# Mutating a helical minibinder against a CdiI immunity protein

We began with a minibinder of 93 residues that laid its first helix across a largely helical patch of its target, with its second helix along the edge. The target was a CdiI immunity protein domain-containing protein from Enterobacterales. All structures and binding effects here were computed, not measured.

Target sequence: MAPQTPNLGTLVRVFFGQDCDLFGESVEEILESYRDIENVMTVQKTVHEAQMFLGLYPDDTQLEFAFINLAEGEFSPTAWGYSTRTFLEKVIQTLRKDHG

Starting binder: SVIFKIVAYAVALVAEQLGGEAASEFRQQIRQSPLMQSLQAAHEAGDDNIDLDEVLRELDELFGEVAKTMTPEQREMLAEALAQIKAAVRARQ

Predicted structure:
Amino acid sequence: MAPQTPNLGTLVRVFFGQDCDLFGESVEEILESYRDIENVMTVQKTVHEAQMFLGLYPDDTQLEFAFINLAEGEFSPTAWGYSTRTFLEKVIQTLRKDHG
Amino acid sequence: SVIFKIVAYAVALVAEQLGGEAASEFRQQIRQSPLMQSLQAAHEAGDDNIDLDEVLRELDELFGEVAKTMTPEQREMLAEALAQIKAAVRARQ
């Protein structure tokens, strides 16, 4: 029933958790740190999971509830000025960028 | 260098697993350590001249000191995390 999002879960709970300042000062900087640390296959799986999450919950209220569950209280996108939808779109956008 | 980010990631994972007051104490000890401060400074300076053997030795010393205030169960968790950090650091040689 719930989607399998282990890589997105790690990103959200760990990189955007209480120690997020070690990884960057903005959502984009933190995401770039994640991309630098994780191997390319894991990053691609994270993008796929974010896309699947958005597709599974086209209703914003359902998306918010599912994301709160995924985040396990570690992170709210509104702390950075994002909605859940725009945060996940930023994840996809940033992690698909060619670094080089 | 990415070494700082690798260590930071491992620290964040350990803190998540510890939870509560133990996580707060762990974060404080790690962030105040000379190792973390030097790795952060090297990262900010773009300095890629990092002696990985020295980092591995300093990780052992740091985690050994951190373990002194931990329960046996927390020490086991810390030991597993340390092994994973060291493997990730060695992969960057």

On helix 1, binder F4, A8, Y9, A12 and L13 covered a hydrophobic surface formed by target V14, F15, L22, F23 and I37. Around it, binder K5 hydrogen-bonded to target S33, and binder E16 paired with target R13. From helix 2, R27 and R31 reached the target's Q18, D19 and D21. Each trial was compared with the parent, meaning the best design up to that point.

## A8->M and D47->E

Binder A8 rested against target L22 and F23, while D47, in a binder loop, had no lasting contact. The predicted effect of mutating both was strongly unfavorable. No reliable bound structure emerged. Methionine may have crowded the interface, although this trial did not separate the mutations.

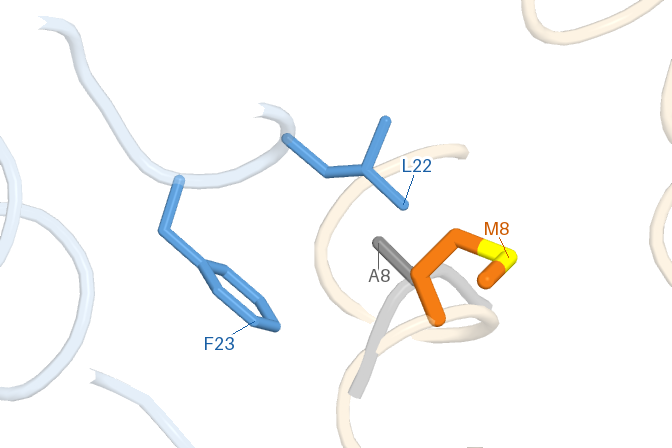
A8->M beside target L22 and F23, with the old side chain gray, the new one orange and target residues blue. The close-ups each come from a single predicted structure, whose polar contacts are dashed; only those that persist from model to model count as bonds in the text.

## S24->D

Binder S24, on helix 2, made no consistent contact with the target. The S24->D variant was expected to bind about as well as the parent. The aspartate only grazed target Q18, probably too lightly to matter, and it was not kept.

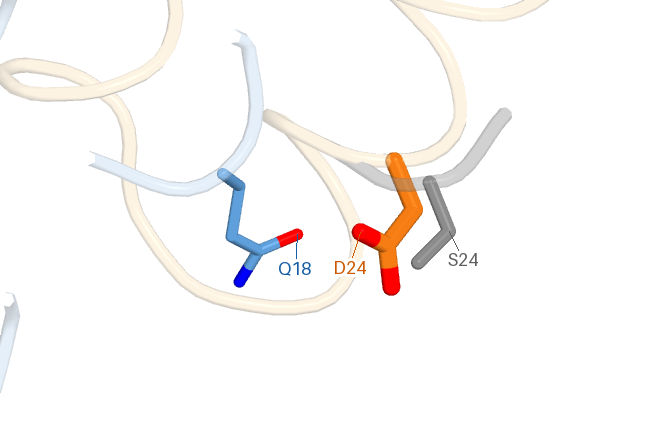
S24->D with target Q18.

## F4->A and R31->E

Binder F4 and R31 both touched target L22, and R31 also formed salt bridges with target D19 and D21. For binding, the pair was computed to be highly unfavorable. The complex could not be modelled with confidence. A glutamate facing two aspartates would plausibly be repelled, but losing the phenyl ring may also have hurt.

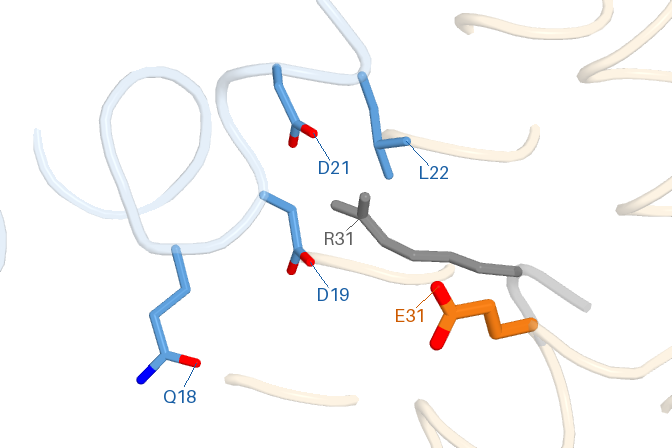
R31->E with target Q18, D19, D21 and L22.

## A8->F

This trial changed only binder A8, the helix 1 alanine against target L22 and F23. Set against the parent, the variant had far inferior predicted binding. It found no dependable placement, suggesting that the helix lay too close to the target here to admit a ring.

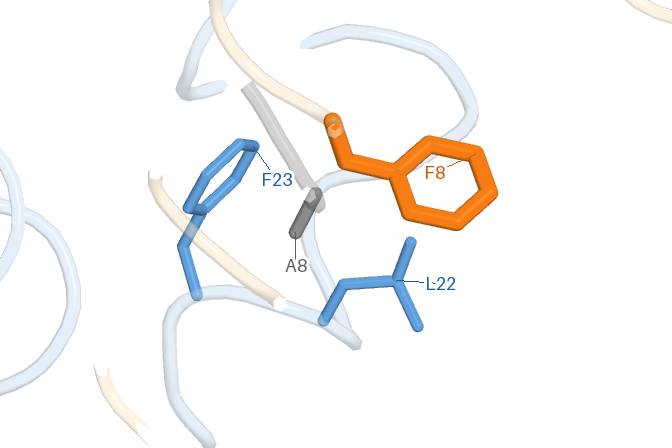
A8->F with target L22 and F23.

## F4->L and A8->M

Both binder positions contacted target L22, and A8 also met target F23. The modelled effect was unfavorable for binding, and the bound arrangement was again uncertain. The loss was milder than with A8->M and D47->E, for unclear reasons. Still, every variant that enlarged A8 fell behind, consistent with a tight space.

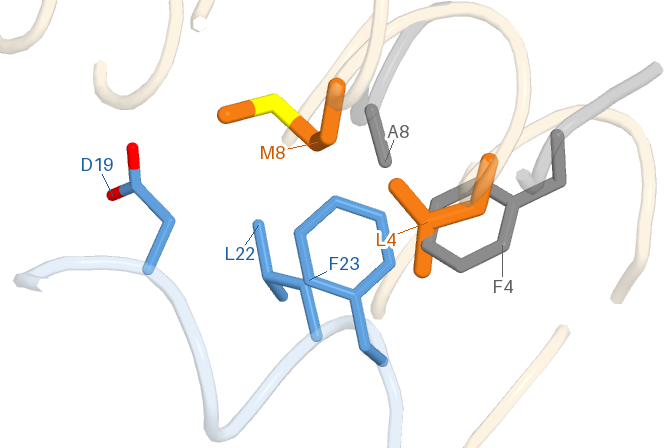
F4->L and A8->M with target D19, L22 and F23.

## R31->N

Binder R31 bridged target D19 and D21 while leaning on target L22. R31->N was evaluated alone, and the prediction was strongly unfavorable. No trustworthy complex resulted. Asparagine is short and neutral, so it probably supplied neither the reach nor the charge that suited those aspartates.

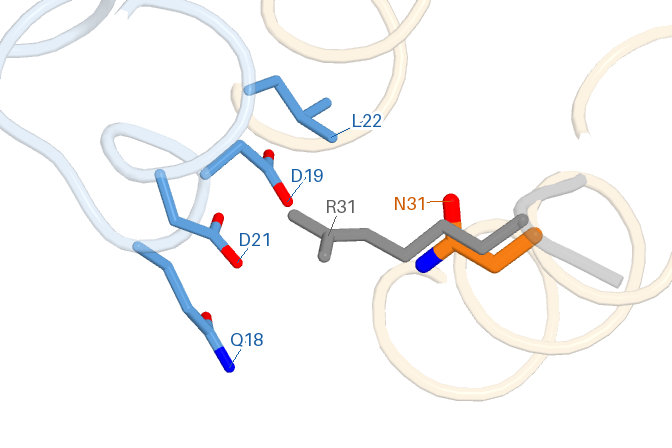
R31->N with target Q18, D19, D21 and L22.

## E16->Y

Binder E16, on helix 1, formed a salt bridge with target R13. The E16->Y variant was predicted to bind much more tightly, and it became the parent.

The tyrosine lay against target R13, V14 and E74 and hydrogen-bonded to target E72. Meanwhile, binder Y9 lost its hydrogen bond to target E38. An exposed salt bridge competes with water and often contributes little, so a ring that buried surface while offering a hydroxyl was probably worth the exchange.

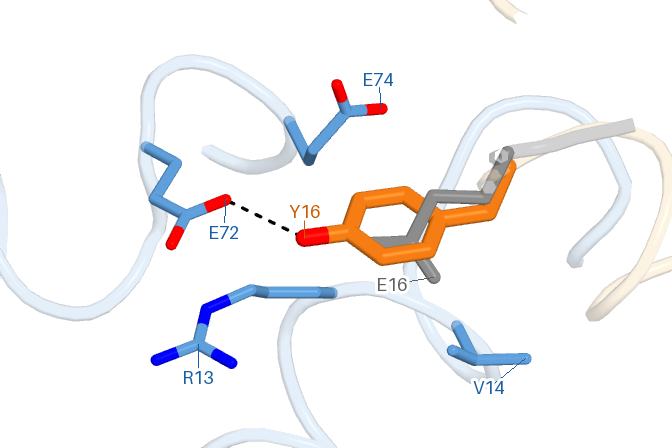
E16->Y with target R13, V14, E72 and E74.

## Y16->F and R31->N

Binder Y16 now touched target R13, V14, E72 and E74, while binder R31 held target D19, D21 and L22. Mutating both came out as very unfavorable in the calculation. Phenylalanine preserved the ring contacts but lost the bond to E72, and asparagine made no stable contact. R31->N had already done badly alone, so the value of the hydroxyl remained unknown.

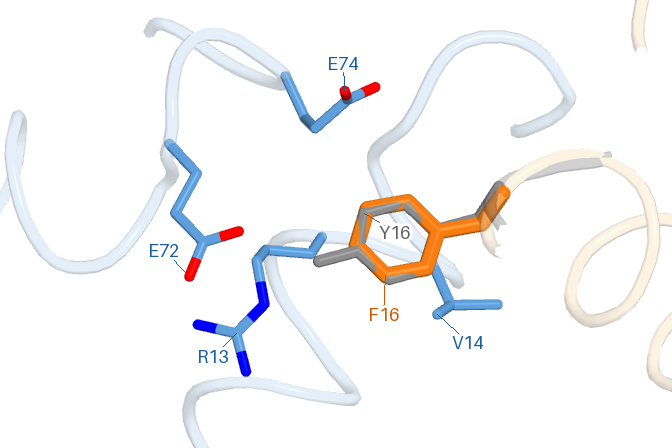
Y16->F with target R13, V14, E72 and E74.

## S24->D in the Y16 background

Binder S24, still without a regular partner, was mutated in the parent carrying Y16. The two designs were essentially indistinguishable in predicted binding. Once more the aspartate merely brushed target Q18, suggesting a peripheral position, and serine stayed.

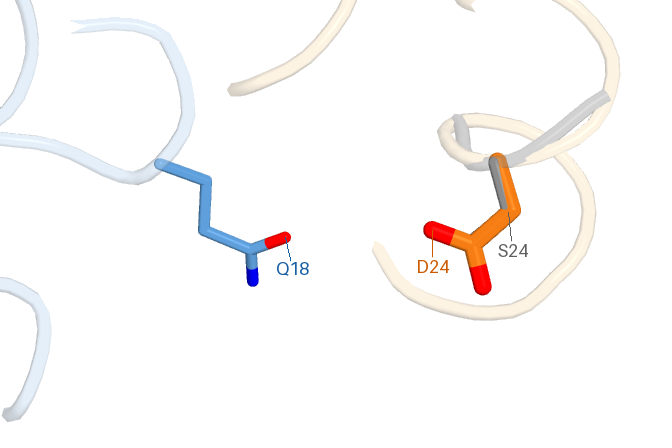
S24->D near target Q18.

## L13->I

Binder L13, on helix 1, sat against target V14. The computed effect of L13->I was unfavorable for binding. Isoleucine still touched V14, and binder Y9 even regained its hydrogen bond to target E38, so the contacts did not explain the loss. Branching close to the backbone may have suited the helix less well.

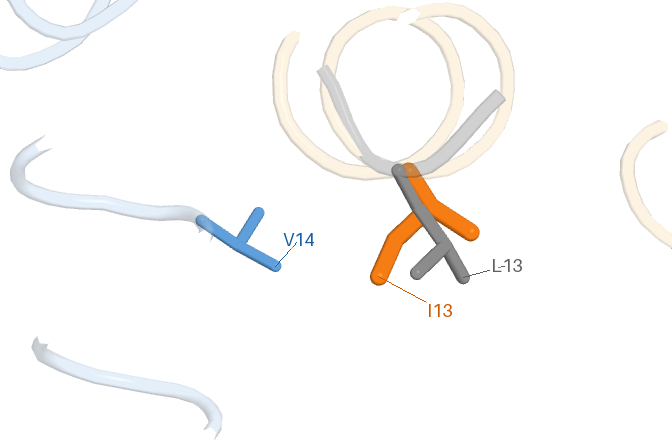
L13->I with target V14.

## A22->D

Binder A22, on helix 2, did not engage the target. When A22->D was evaluated, the predicted effect was neutral. The aspartate found no partner either, presumably leaving its charge in solvent, and the parent was retained.

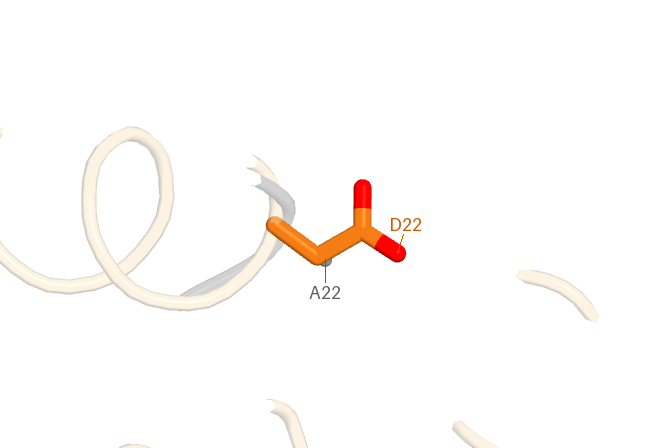
A22->D, with no target residue near enough to draw.

## A15->I

Binder A15, on helix 1, only just reached target D19. The A15->I variant was expected to bind far less tightly than the parent. Isoleucine made the same faint contact, while binder A12 lost its packing against D19. The extra bulk may have nudged the helix out of position.

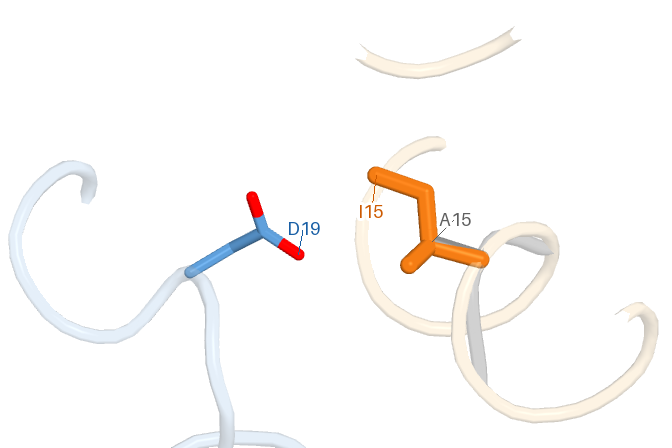
A15->I with target D19.

## I85->T

Binder I85 lay on helix 5, with no persistent target contact. I85->T was computed to be favorable for binding and joined Y16 in the parent. Threonine did not engage the target either, but binder V11, on helix 1, now settled against target L22. A shift in how the binder's helices packed could account for that, though the link was only an inference.

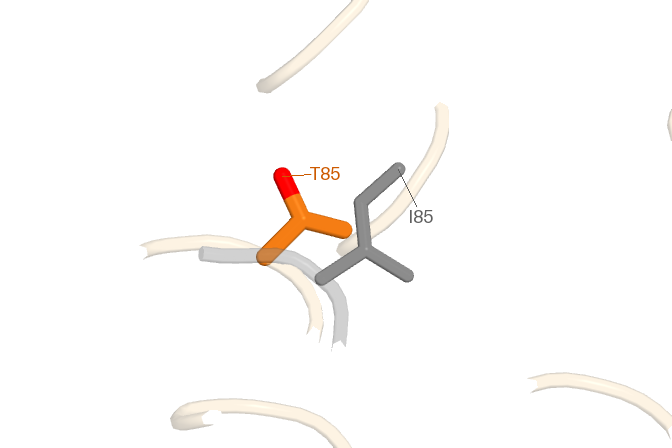
I85->T, with no target residue near enough to draw.

## R27->I

Binder R27 lay along target Q18 and D19, hydrogen-bonding to the former and forming a salt bridge with the latter. Compared with the parent, R27->I had far inferior modelled binding.

Isoleucine kept the packing but neither polar interaction. Elsewhere, binder R31 lost its salt bridge to target D19, and binder K5 and R92 lost hydrogen bonds to target S33 and the target D36 backbone, respectively. Covering polar groups with hydrocarbon probably left them unsatisfied and unsettled the wider interface.

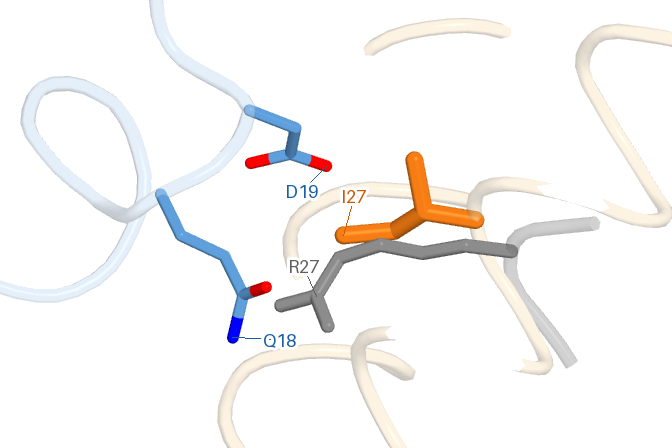
R27->I with target Q18 and D19.

## A12->D

Binder A12, on helix 1, nestled against target D19 and F23. The predicted effect of A12->D was severely unfavorable, and no convincing binding mode appeared. The likely problem was a larger, charged group forced between another carboxylate and an aromatic ring.

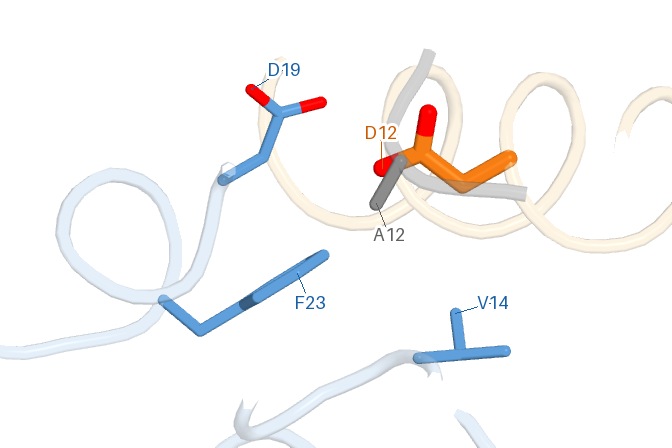
A12->D with target V14, D19 and F23.

## V11->M and R27->L

Binder V11 touched target L22, and binder R27 engaged target Q18 and D19. Evaluated together, the mutations drew a strongly unfavorable prediction. The binder could not be placed reliably. Leucine may have repeated the polarity mismatch of isoleucine at position 27, but crowding by methionine was also possible.

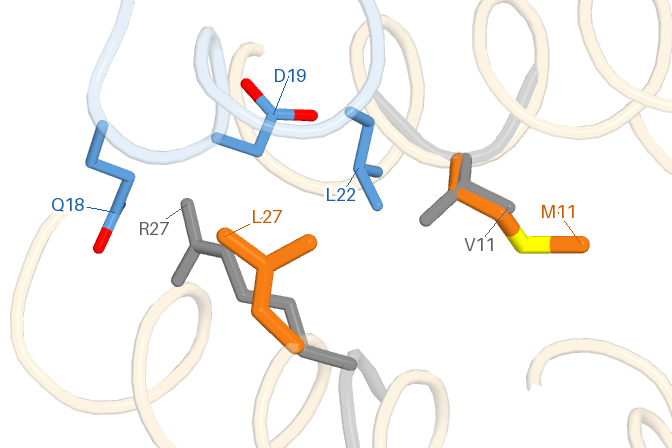
V11->M and R27->L with target Q18, D19 and L22.

## R27->N and I30->M

Binder R27 held target Q18 and D19, whereas its helix 2 neighbor I30 had no sustained target contact. This variant was predicted to bind more tightly than the parent, and both mutations were kept.

Asparagine hydrogen-bonded to target D19, methionine stayed off the target, and the backbone of binder A15 gained a hydrogen bond to target Q18. Neither mutation could be credited alone. Taken with the isoleucine and leucine variants, however, the result suggested that hydrogen bonding at position 27 mattered more than positive charge.

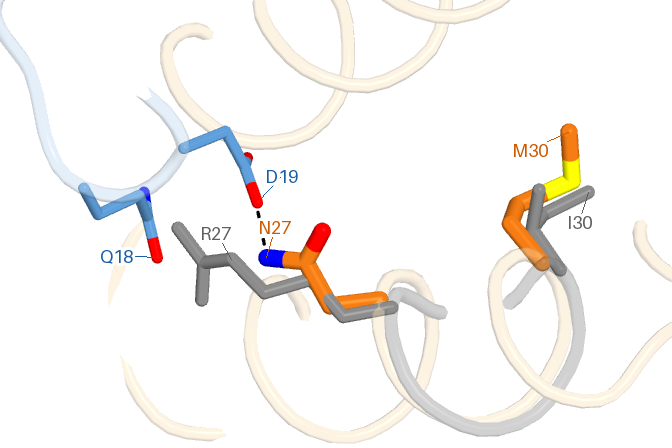
R27->N and I30->M with target Q18 and D19.

## E16->Y, R27->N, I30->M and I85->T together

The best design overall carried these four mutations. Its predicted binding was far better than that of the starting design, and its interface was modelled with confidence.

Final binder: SVIFKIVAYAVALVAYQLGGEAASEFNQQMRQSPLMQSLQAAHEAGDDNIDLDEVLRELDELFGEVAKTMTPEQREMLAEALAQTKAAVRARQ

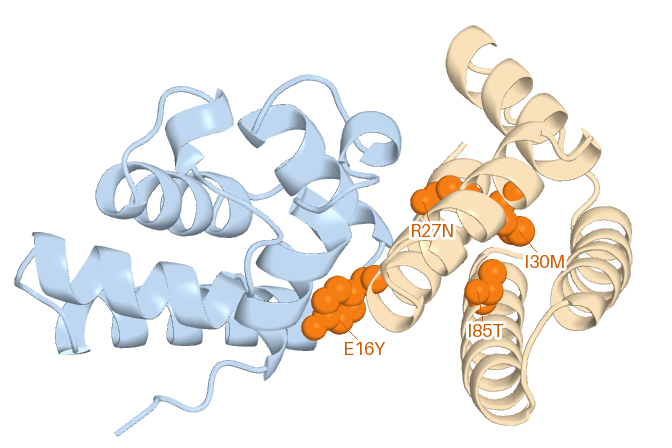
The whole final complex, with the target pale blue, the binder pale orange and side chains that differ from the start as orange spheres.

So what did this target want from a binder? The predictions favored a closely seated helix 1, with small side chains at binder positions 8, 12 and 15. Leucine was preferred to isoleucine at 13, and tyrosine to glutamate at 16, where the ring covered target R13, V14 and E74. Binder Y9 lay on the hydrophobic patch and binder K5 met target S33 and D36, though neither was varied.

Along the target's acidic edge, the predictions favored arginine at binder position 31 and a hydrogen-bonding side chain at 27, best of all asparagine accompanied by M30. Away from the interface they favored threonine at 85, and they were indifferent to aspartate at binder positions 22 and 24. They argued against bulk at 8 or 15, an acid at 12, a purely hydrophobic side chain at 27, and giving up the long, positively charged side chain at 31.